The target is a molybdenum cofactor carrier from Geobacteraceae: MMLKKVISGGQTGVDRAGLDAAMDAGIPVGGCCPKGRKSEDGTIPDIYPLQELSTTQYHIRTEKNVVESDGTLILNKGPLTQGTKATYEYTQQHHKAYLIVQLDAEQMIDPAQVVRWIEGQQIRVLNVAGPRESKFPEGIYREASLYLGKVFSMLKEDH

The starting design is an 80-residue minibinder: SPLEYAEEAKEILKKHGISLKEFFKVYYKFKKNDPEKLIEDMLNYLEKKGLDPDEQEAMGFVLEDPGKIEALEELAKEEQ

In silico complex, binder last:
Amino acid sequence: MMLKKVISGGQTGVDRAGLDAAMDAGIPVGGCCPKGRKSEDGTIPDIYPLQELSTTQYHIRTEKNVVESDGTLILNKGPLTQGTKATYEYTQQHHKAYLIVQLDAEQMIDPAQVVRWIEGQQIRVLNVAGPRESKFPEGIYREASLYLGKVFSMLKEDH
Amino acid sequence: SPLEYAEEAKEILKKHGISLKEFFKVYYKFKKNDPEKLIEDMLNYLEKKGLDPDEQEAMGFVLEDPGKIEALEELAKEEQ
């Protein structure tokens, strides 16, 4: 399997879903998090092997994960705003591969399309990003986890 | 565009009761005190004002870019 590692910033929502789905699929995980292992639900659990930065600044954590990956997969609902928009902009500034999956789109990019993108871009380290859990009353973690579970399952079926 | 991000920053600050005039008063105070810690000091100030992690990230993205901060300061002048 070409994909060697999934990274994120460890925030709730899409970040955490990416780590959990990868771990469930037996894919190594990592990434960096802010000083103090900050997230909206408190301290990021130690089960996630994230590198703690010397800064508390979320945007520095985000930029570092983009730069240290081969490509960034953004799972989004609603408009692209604030931190998730900043992630997208960092991919543009650093000329990094990206893909935005709009989970609430009528014609959503399906998991097989994401697999083809990962393989076509020769991504070894995938950064996963998107909104935090509390941005939506219904959350986004469960939906993102189910989606990414399908992506990673298909990658493991590579012949 | 710098202006699009400056407008977003203005709306975040407004949500938390921070005028652009107040923001830049604090900004220049920290810049004079320690320019190397300016962004850190500003983000700590904003966190104490109640900005959530997503808002902090957006503000950090603006604060690190001279073009975006310049655009935000131009918006501050228009409020006068």
């Amino acid at each position: 399997m070409m994909l060697k590692k999934v990274i994120s910033g460890g925030q709730t929502g899409v970040d955490r879903a990416g780590l959990d789905a990868a771990m469930d699929a037996g894919i190594p995980v990592g990434g960096c998090c802010p000083k103090g292992r900050k997230s909206e639900d408190g301290t990021i659990p130690d089960i996630y092997p994230l590198q703690e930065l010397s800064t508390t600044q979320y945007h520095i954590r985000t930029e570092k994960n983009v730069v240290e990956s081969d490509g960034t997969l953004i799972l989004n609902k609603g408009p692209l705003t604030q931190g998730t928009k900043a992630t997208y902009e960092y991919t543009q500034q650093h000329h990094k591969a990206y893909l935005i999956v709009q989970l609430d789109a009528e014609q959503m990019i399906d998991p097989a399309q994401v697999v083809r993108w990962i393989e076509g871009q020769q991504i070894r380290v995938l950064n996963v990003a998107g909104p935090r859990e509390s941005k939506f009353p219904e959350g986004i973690y469960r939906e993102a986890s189910l989606y990414l579970g399908k992506v990673f399952s298909m990658l493991k079926e590579d012949h | 565009s710098p202006l699009e991000y400056a407008e977003e920053a203005k709306e975040i600050l407004k949500k938390h009761g921070i005028s652009l005039k107040e923001f830049f008063k604090v900004y220049y105070k920290f810049k004079k005190n320690d320019p190397e810690k300016l962004i850190e000091d500003m983000l700590n100030y904003l966190e104490k004002k109640g900005l959530d992690p997503d808002e902090q990230e957006a503000m950090g993205f603006v604060l690190e870019d001279p073009g975006k901060i310049e655009a935000l300061e131009e918006l501050a002048k228009e409020e006068q």

The site includes two helical stretches of the target, around Y58 and A86, and loop residues such as Q82 and R132. The binder lays its fourth helix across them, with its first and third helices at the flanks. All structures and binding outcomes here are predictions from modelled interfaces, not measurements. Edits always refer to the binder, and the starting design is the first running best.

What does E47R/D54Q/E57R do?

Prediction: Computed binding goes down sharply, and the model cannot place the binder reliably. The three original acids formed salt bridges with target K38, R132 and R61, respectively. Removing one negative charge and reversing two probably turns attraction into repulsion.

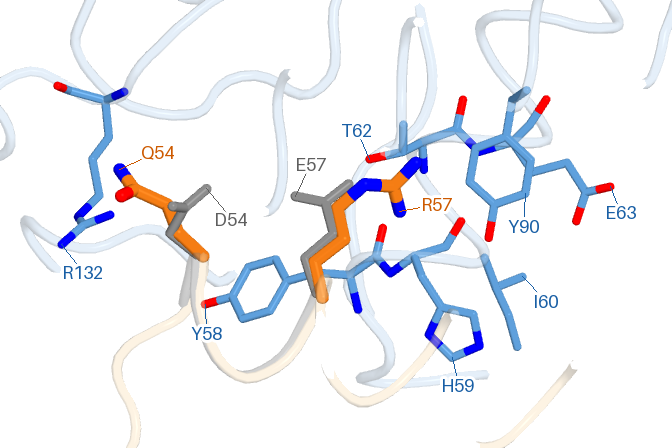
E57R and D54Q, overlaid on the earlier pose near target Y58, H59 and R132, with old side chains gray, new ones orange and target residues blue. Only one of the repeated predictions is pictured each time, with dashes for its possible hydrogen bonds; some don't hold up in repeat predictions, and the text doesn't count them.

How does H16N/P53A/E57D fare?

Prediction: It destabilizes the modelled complex. Binder A53 keeps proline's contact with target Y58 but loses target E40. The shorter D57 retains glutamate's partners, and position 16 makes no lasting contact. Lost packing may contribute, though the edits cannot be separated.

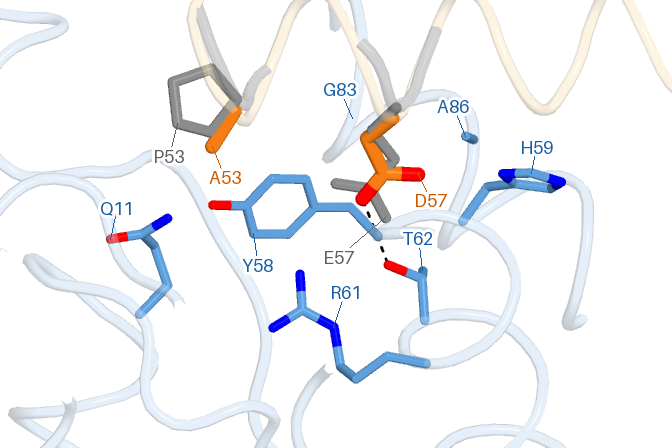
E57D and P53A beside target Y58, R61 and T62.

What happens with E57M/P66A?

Prediction: Computed binding is essentially unchanged, and the running best stays. Methionine gives up the salt bridge to target R61 and the hydrogen bond to target T62, but still packs against target Y58, H59, T62 and G83. With binder position 66 off the interface, this suggests that a flexible, unbranched side chain can serve at 57 without a charge.

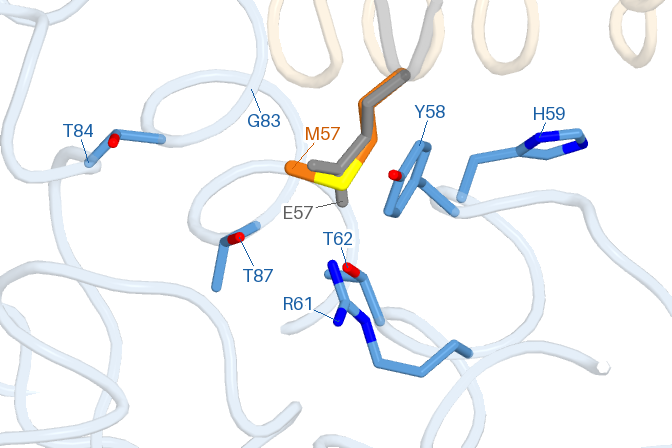
E57M among target Y58, H59, R61 and T62.

What about I39V/P53Q/E57Y?

Prediction: The edits are expected to destabilize the complex severely, leaving no dependable pose. Binder I39 only grazed the target, whereas P53 and E57 both rested against target Y58. A rigid ring at 57 or a longer side chain at 53 may crowd that shared surface.

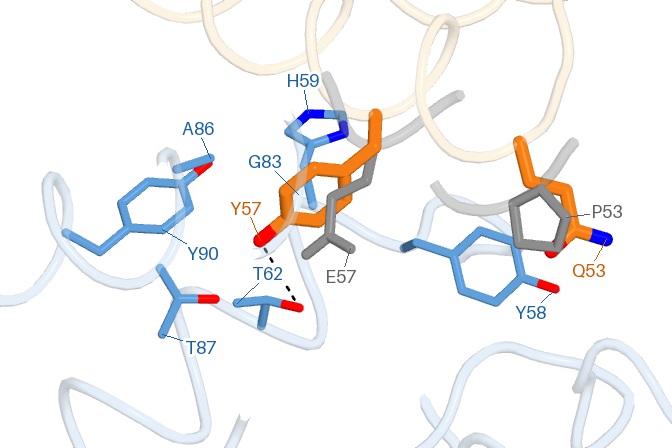
E57Y and P53Q near target Y58, H59 and T62.

Where does E8V/E40D/Q56R lead?

Prediction: Computed binding goes far down, with no trustworthy pose. Binder E8 hydrogen-bonded to the backbone of target Q82, which a valine side chain cannot do. Arginine at 56 also brings positive charge to a position that packed on target Y58. Either could matter, while the binder's E40 had little contact to lose.

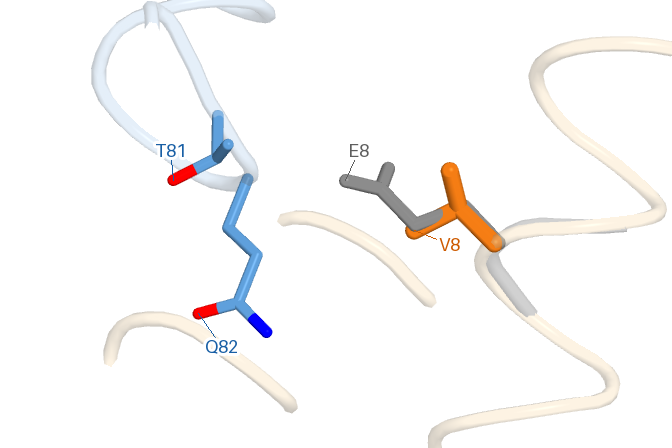
E8V, overlaid on the earlier pose beside target T81 and Q82.

What is the effect of D54Y/E57T/G60T?

Prediction: The set is predicted to destabilize the complex greatly, and its placement becomes uncertain. It removes the acids paired with target R132 and R61, and enlarges a glycine lying close to target H59. Threonine, short and branched, probably cannot cover the surface that binder E57 did.

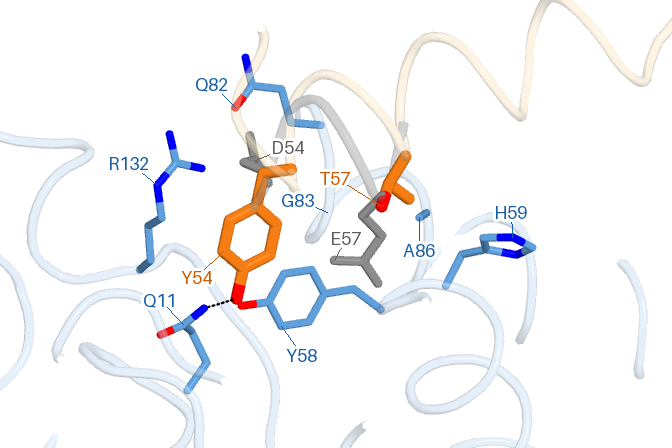
D54Y and E57T near target Y58, Q82 and R132.

How does Y5F/P53S compare?

Prediction: Computed binding goes up, making this the running best. Binder F5 loses tyrosine's hydrogen bond to target E89 but still packs on target K85 and E89. Serine at 53 keeps the contact with target Y58 and trades packing on target E40 for a hydrogen bond to target Q11. Binder F61 also reaches target Q93. The new hydrogen bond plausibly helps, though neither edit is tested alone.

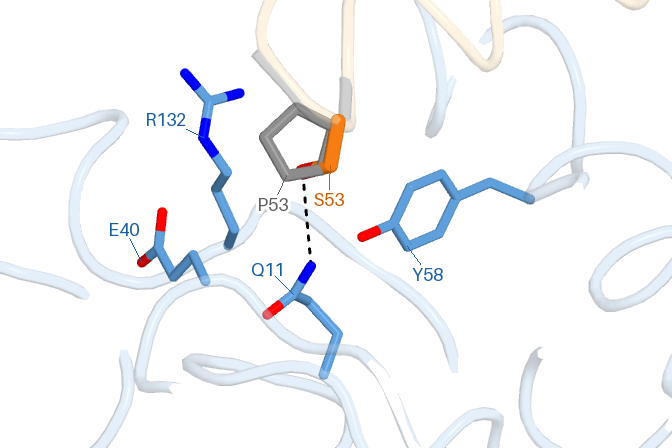
P53S with target Q11, E40 and Y58.

What comes of K29E/G60Y?

Prediction: Computed binding goes down steeply. Binder position 29 stays off the interface, while Y60 packs on target H59, which glycine only brushed. Elsewhere, binder L43 leaves target Q57, and binder D54 loses its hydrogen bond to target G83 and a salt bridge to target K135. The ring may be nudging the binder out of position.

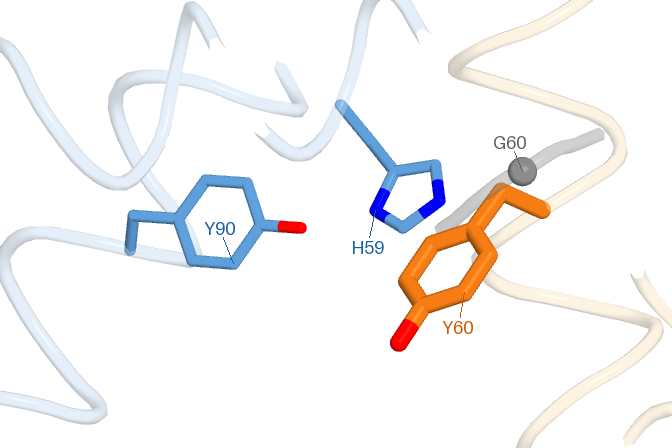
G60Y beside target H59 and Y90.

What does E47D/S53G/E64R change?

Prediction: It strongly destabilizes the modelled complex. Binder R64 replaces a like-charge pairing with a salt bridge to target E63. However, the shorter D47 no longer reaches target K38, and G53 loses the hydrogen bond to target Q11 and most contact with target Y58. Those losses may outweigh the new charge pair.

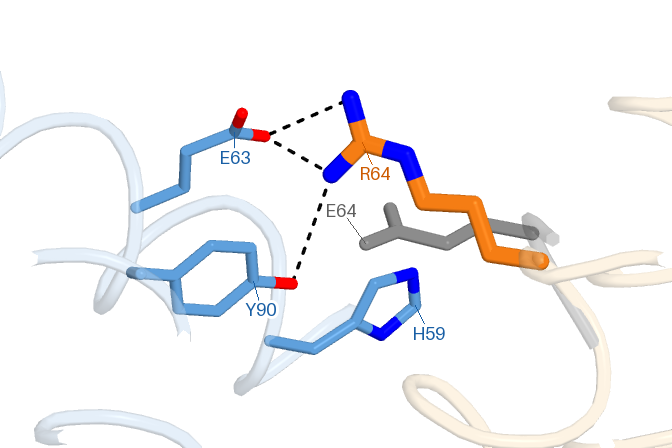
E64R near target H59, E63 and Y90.

How does the pair Q56Y/E64Y do?

Prediction: Computed binding goes down markedly, and no reliable pose emerges. Binder Q56 packed on target Y58, and binder E64 hydrogen-bonded to target Y90. Two bulky rings may fit poorly against these aromatic neighbours, but there are no new contacts to check.

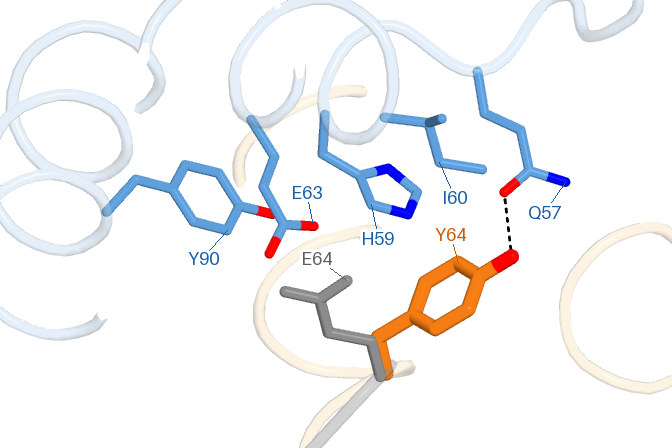
E64Y near target H59, E63 and Y90.

What follows from D52L/Q56N/E57D?

Prediction: The combination is predicted to destabilize the complex heavily, with the binder's position unresolved. Leucine cannot keep binder D52's salt bridge to target R132, and the other edits shorten two side chains that packed on target Y58. Reduced reach is one possible cause.

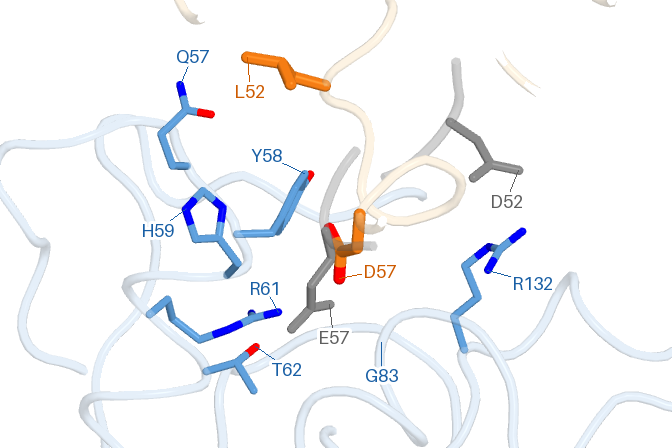
E57D and D52L with target Y58, R61 and R132.

And F24L/D52Y/F61L?

Prediction: This candidate is predicted to stabilize the complex and becomes the running best. Binder Y52 packs on target R132 in place of the salt bridge. Binder L61 lets go of target Q93 but still covers target A86, E89 and Y90, and position 24 stays off the interface. Binder D54 now hydrogen-bonds to target G83 backbone to backbone. Both edited contact sites seem to accept uncharged packing, though the credit cannot be divided.

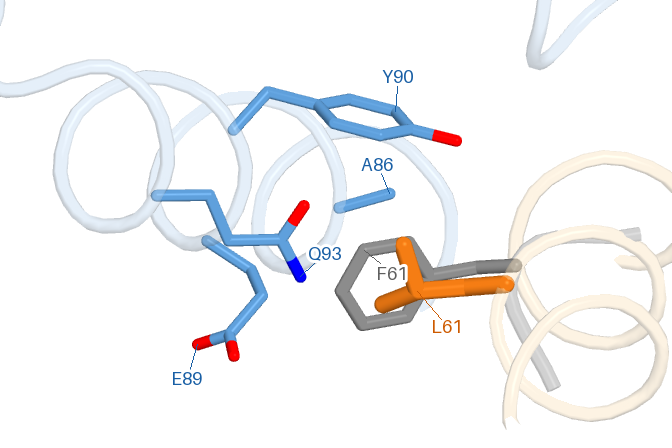
F61L against target A86, E89, Y90 and Q93.

What happens under Y52E/D54E?

Prediction: Computed binding goes down. Binder E52 restores a salt bridge to target R132, and binder E54 keeps those to target R132 and K135. Yet position 54 loses its packing on target Q82, and its hydrogen bond moves from target G83 to the backbone of target R132. Precise fit may matter more here than added charge.

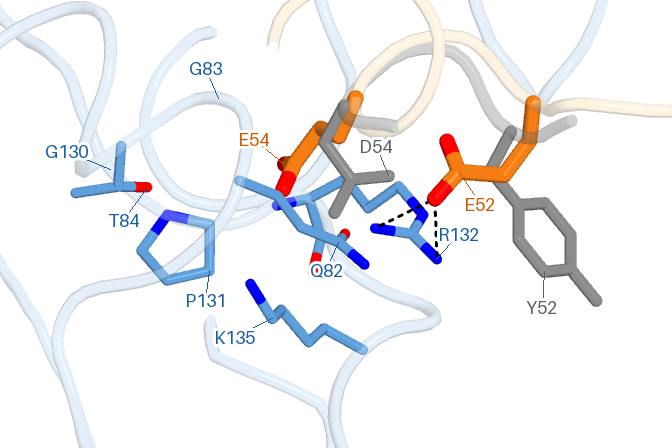
D54E and Y52E near target Q82, G83, R132 and K135.

Where does F5L/A58G leave the design?

Prediction: Computed binding goes down a long way, without a credible pose. Binder F5 lay against target K85 and E89, and binder A58 against target Q82. Both replacements offer less packing surface, and glycine may also loosen the fourth helix.

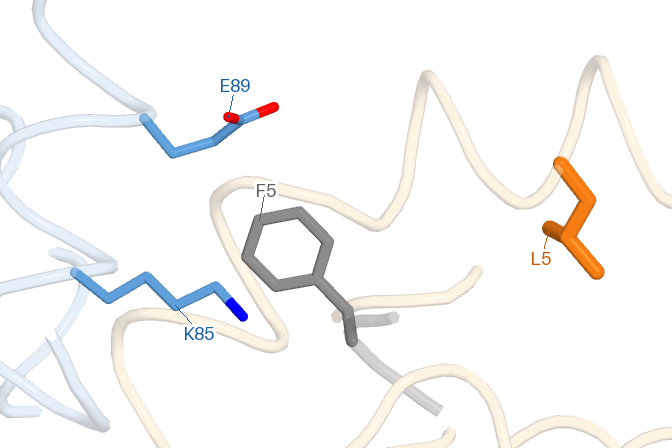
F5L, overlaid on the earlier pose beside target K85 and E89.

What results from S1D/G60Y/E64K?

Prediction: These edits are expected to destabilize the complex. Binder D1 makes no lasting contact, Y60 packs on target H59 and Y90, and K64 switches its hydrogen bond from target Y90 to Q93. Binder L61 loses target Y90, and binder L43 again leaves target Q57, hinting that a ring at 60 displaces existing contacts.

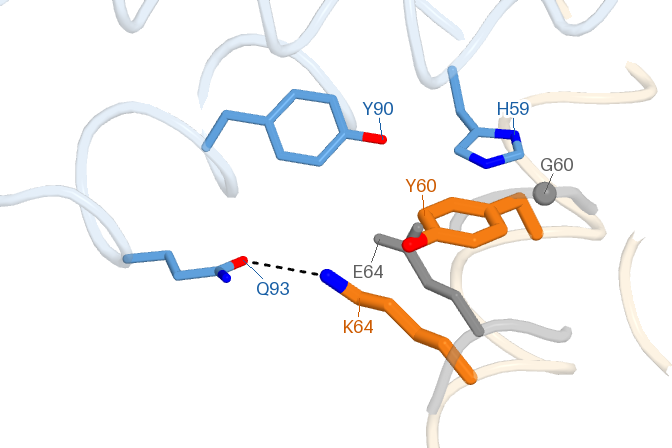
E64K and G60Y with target H59, Y90 and Q93.

How does L38Y/Y52L/E64D turn out?

Prediction: Computed binding goes up, and the running best takes on all three edits. Binder position 38 is off the interface, and L52 packs on target R132 as tyrosine did. The shorter D64 hydrogen-bonds to target H59 instead of Y90 and no longer sits close to target E63, which may relieve repulsion. Leucine at 52 is evidently tolerated, pointing suspicion in D52L/Q56N/E57D toward the other two edits.

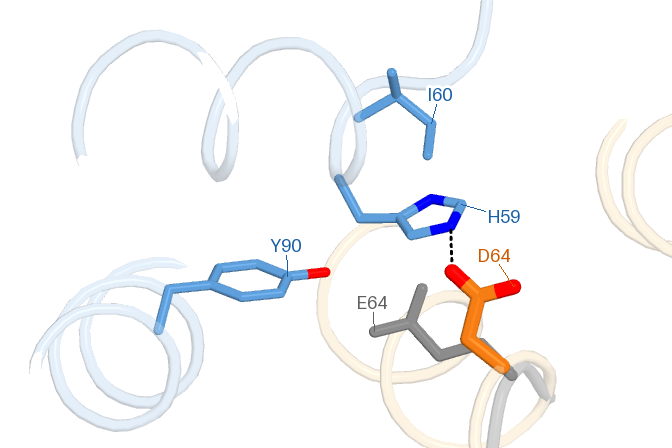
E64D near target H59, I60 and Y90.

What does E4I/L43W/A58L do?

Prediction: It destabilizes the modelled complex substantially. Binder I4 loses the salt bridge and most contact with target K85, although binder E8 picks up that charge pairing. Binder W43 adds a hydrogen bond to target Q57 and packing on target H59, and binder L58 still touches target Q82. The contacts do not readily explain so large a drop.

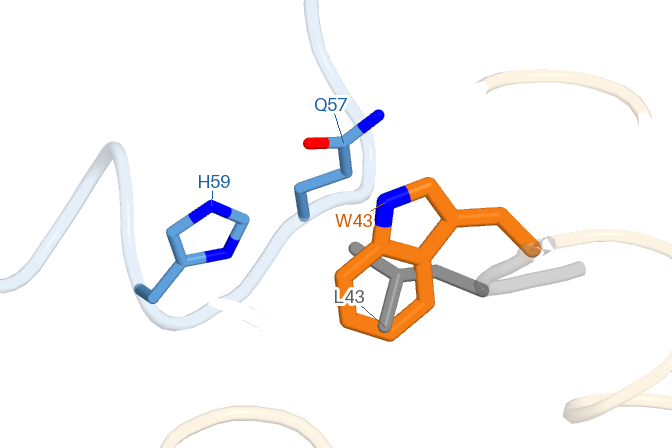
L43W beside target Q57 and H59.

The best design overall carries Y5F/F24L/L38Y/D52L/P53S/F61L/E64D. Its modelled interface is confident, and its computed binding is far above that of the start.

Its sequence is: SPLEFAEEAKEILKKHGISLKEFLKVYYKFKKNDPEKYIEDMLNYLEKKGLLSDEQEAMGLVLDDPGKIEALEELAKEEQ

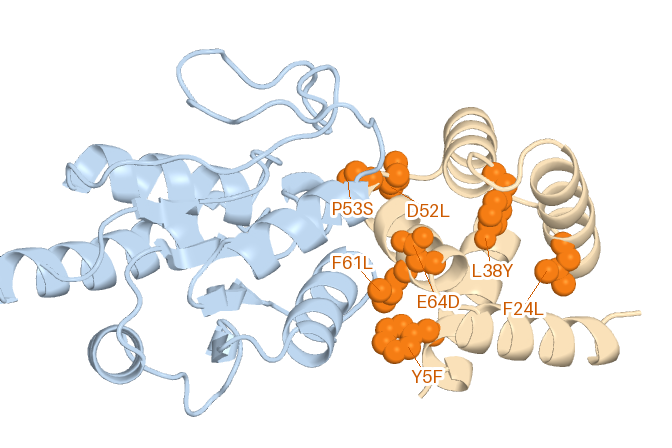
The final complex, with the target pale blue, the binder pale orange and side chains that differ from the start as orange spheres.

What does this target want? Since edits came in groups, the lessons for single positions are inferences. The predictions favor a binder anchored by its fourth helix: aspartate at 54 for target G83, R132 and K135, and a long, unbranched side chain at 57 against target Y58 and H59, either glutamate or possibly methionine. Around these, they favor serine at 53 for target Q11, glutamine at 56 for target Y58, alanine at 58 for target Q82, leucine at 61 across target A86, E89 and Y90, and aspartate at 64 for target H59.

On the flanks, the favored design keeps glutamates at 4, 8 and 47 for target K85, Q82 and K38. It packs phenylalanine at 5 on target K85 and E89, leucine at 43 on target Q57, and leucine at 52 on target R132.

The predictions argue against candidates that reverse the acidic charges, put rings at 56, 57, 60 or 64, or trim positions 53 and 58 to glycine. An extra salt bridge or larger side chain seems to offer little when it comes at the cost of the existing fit.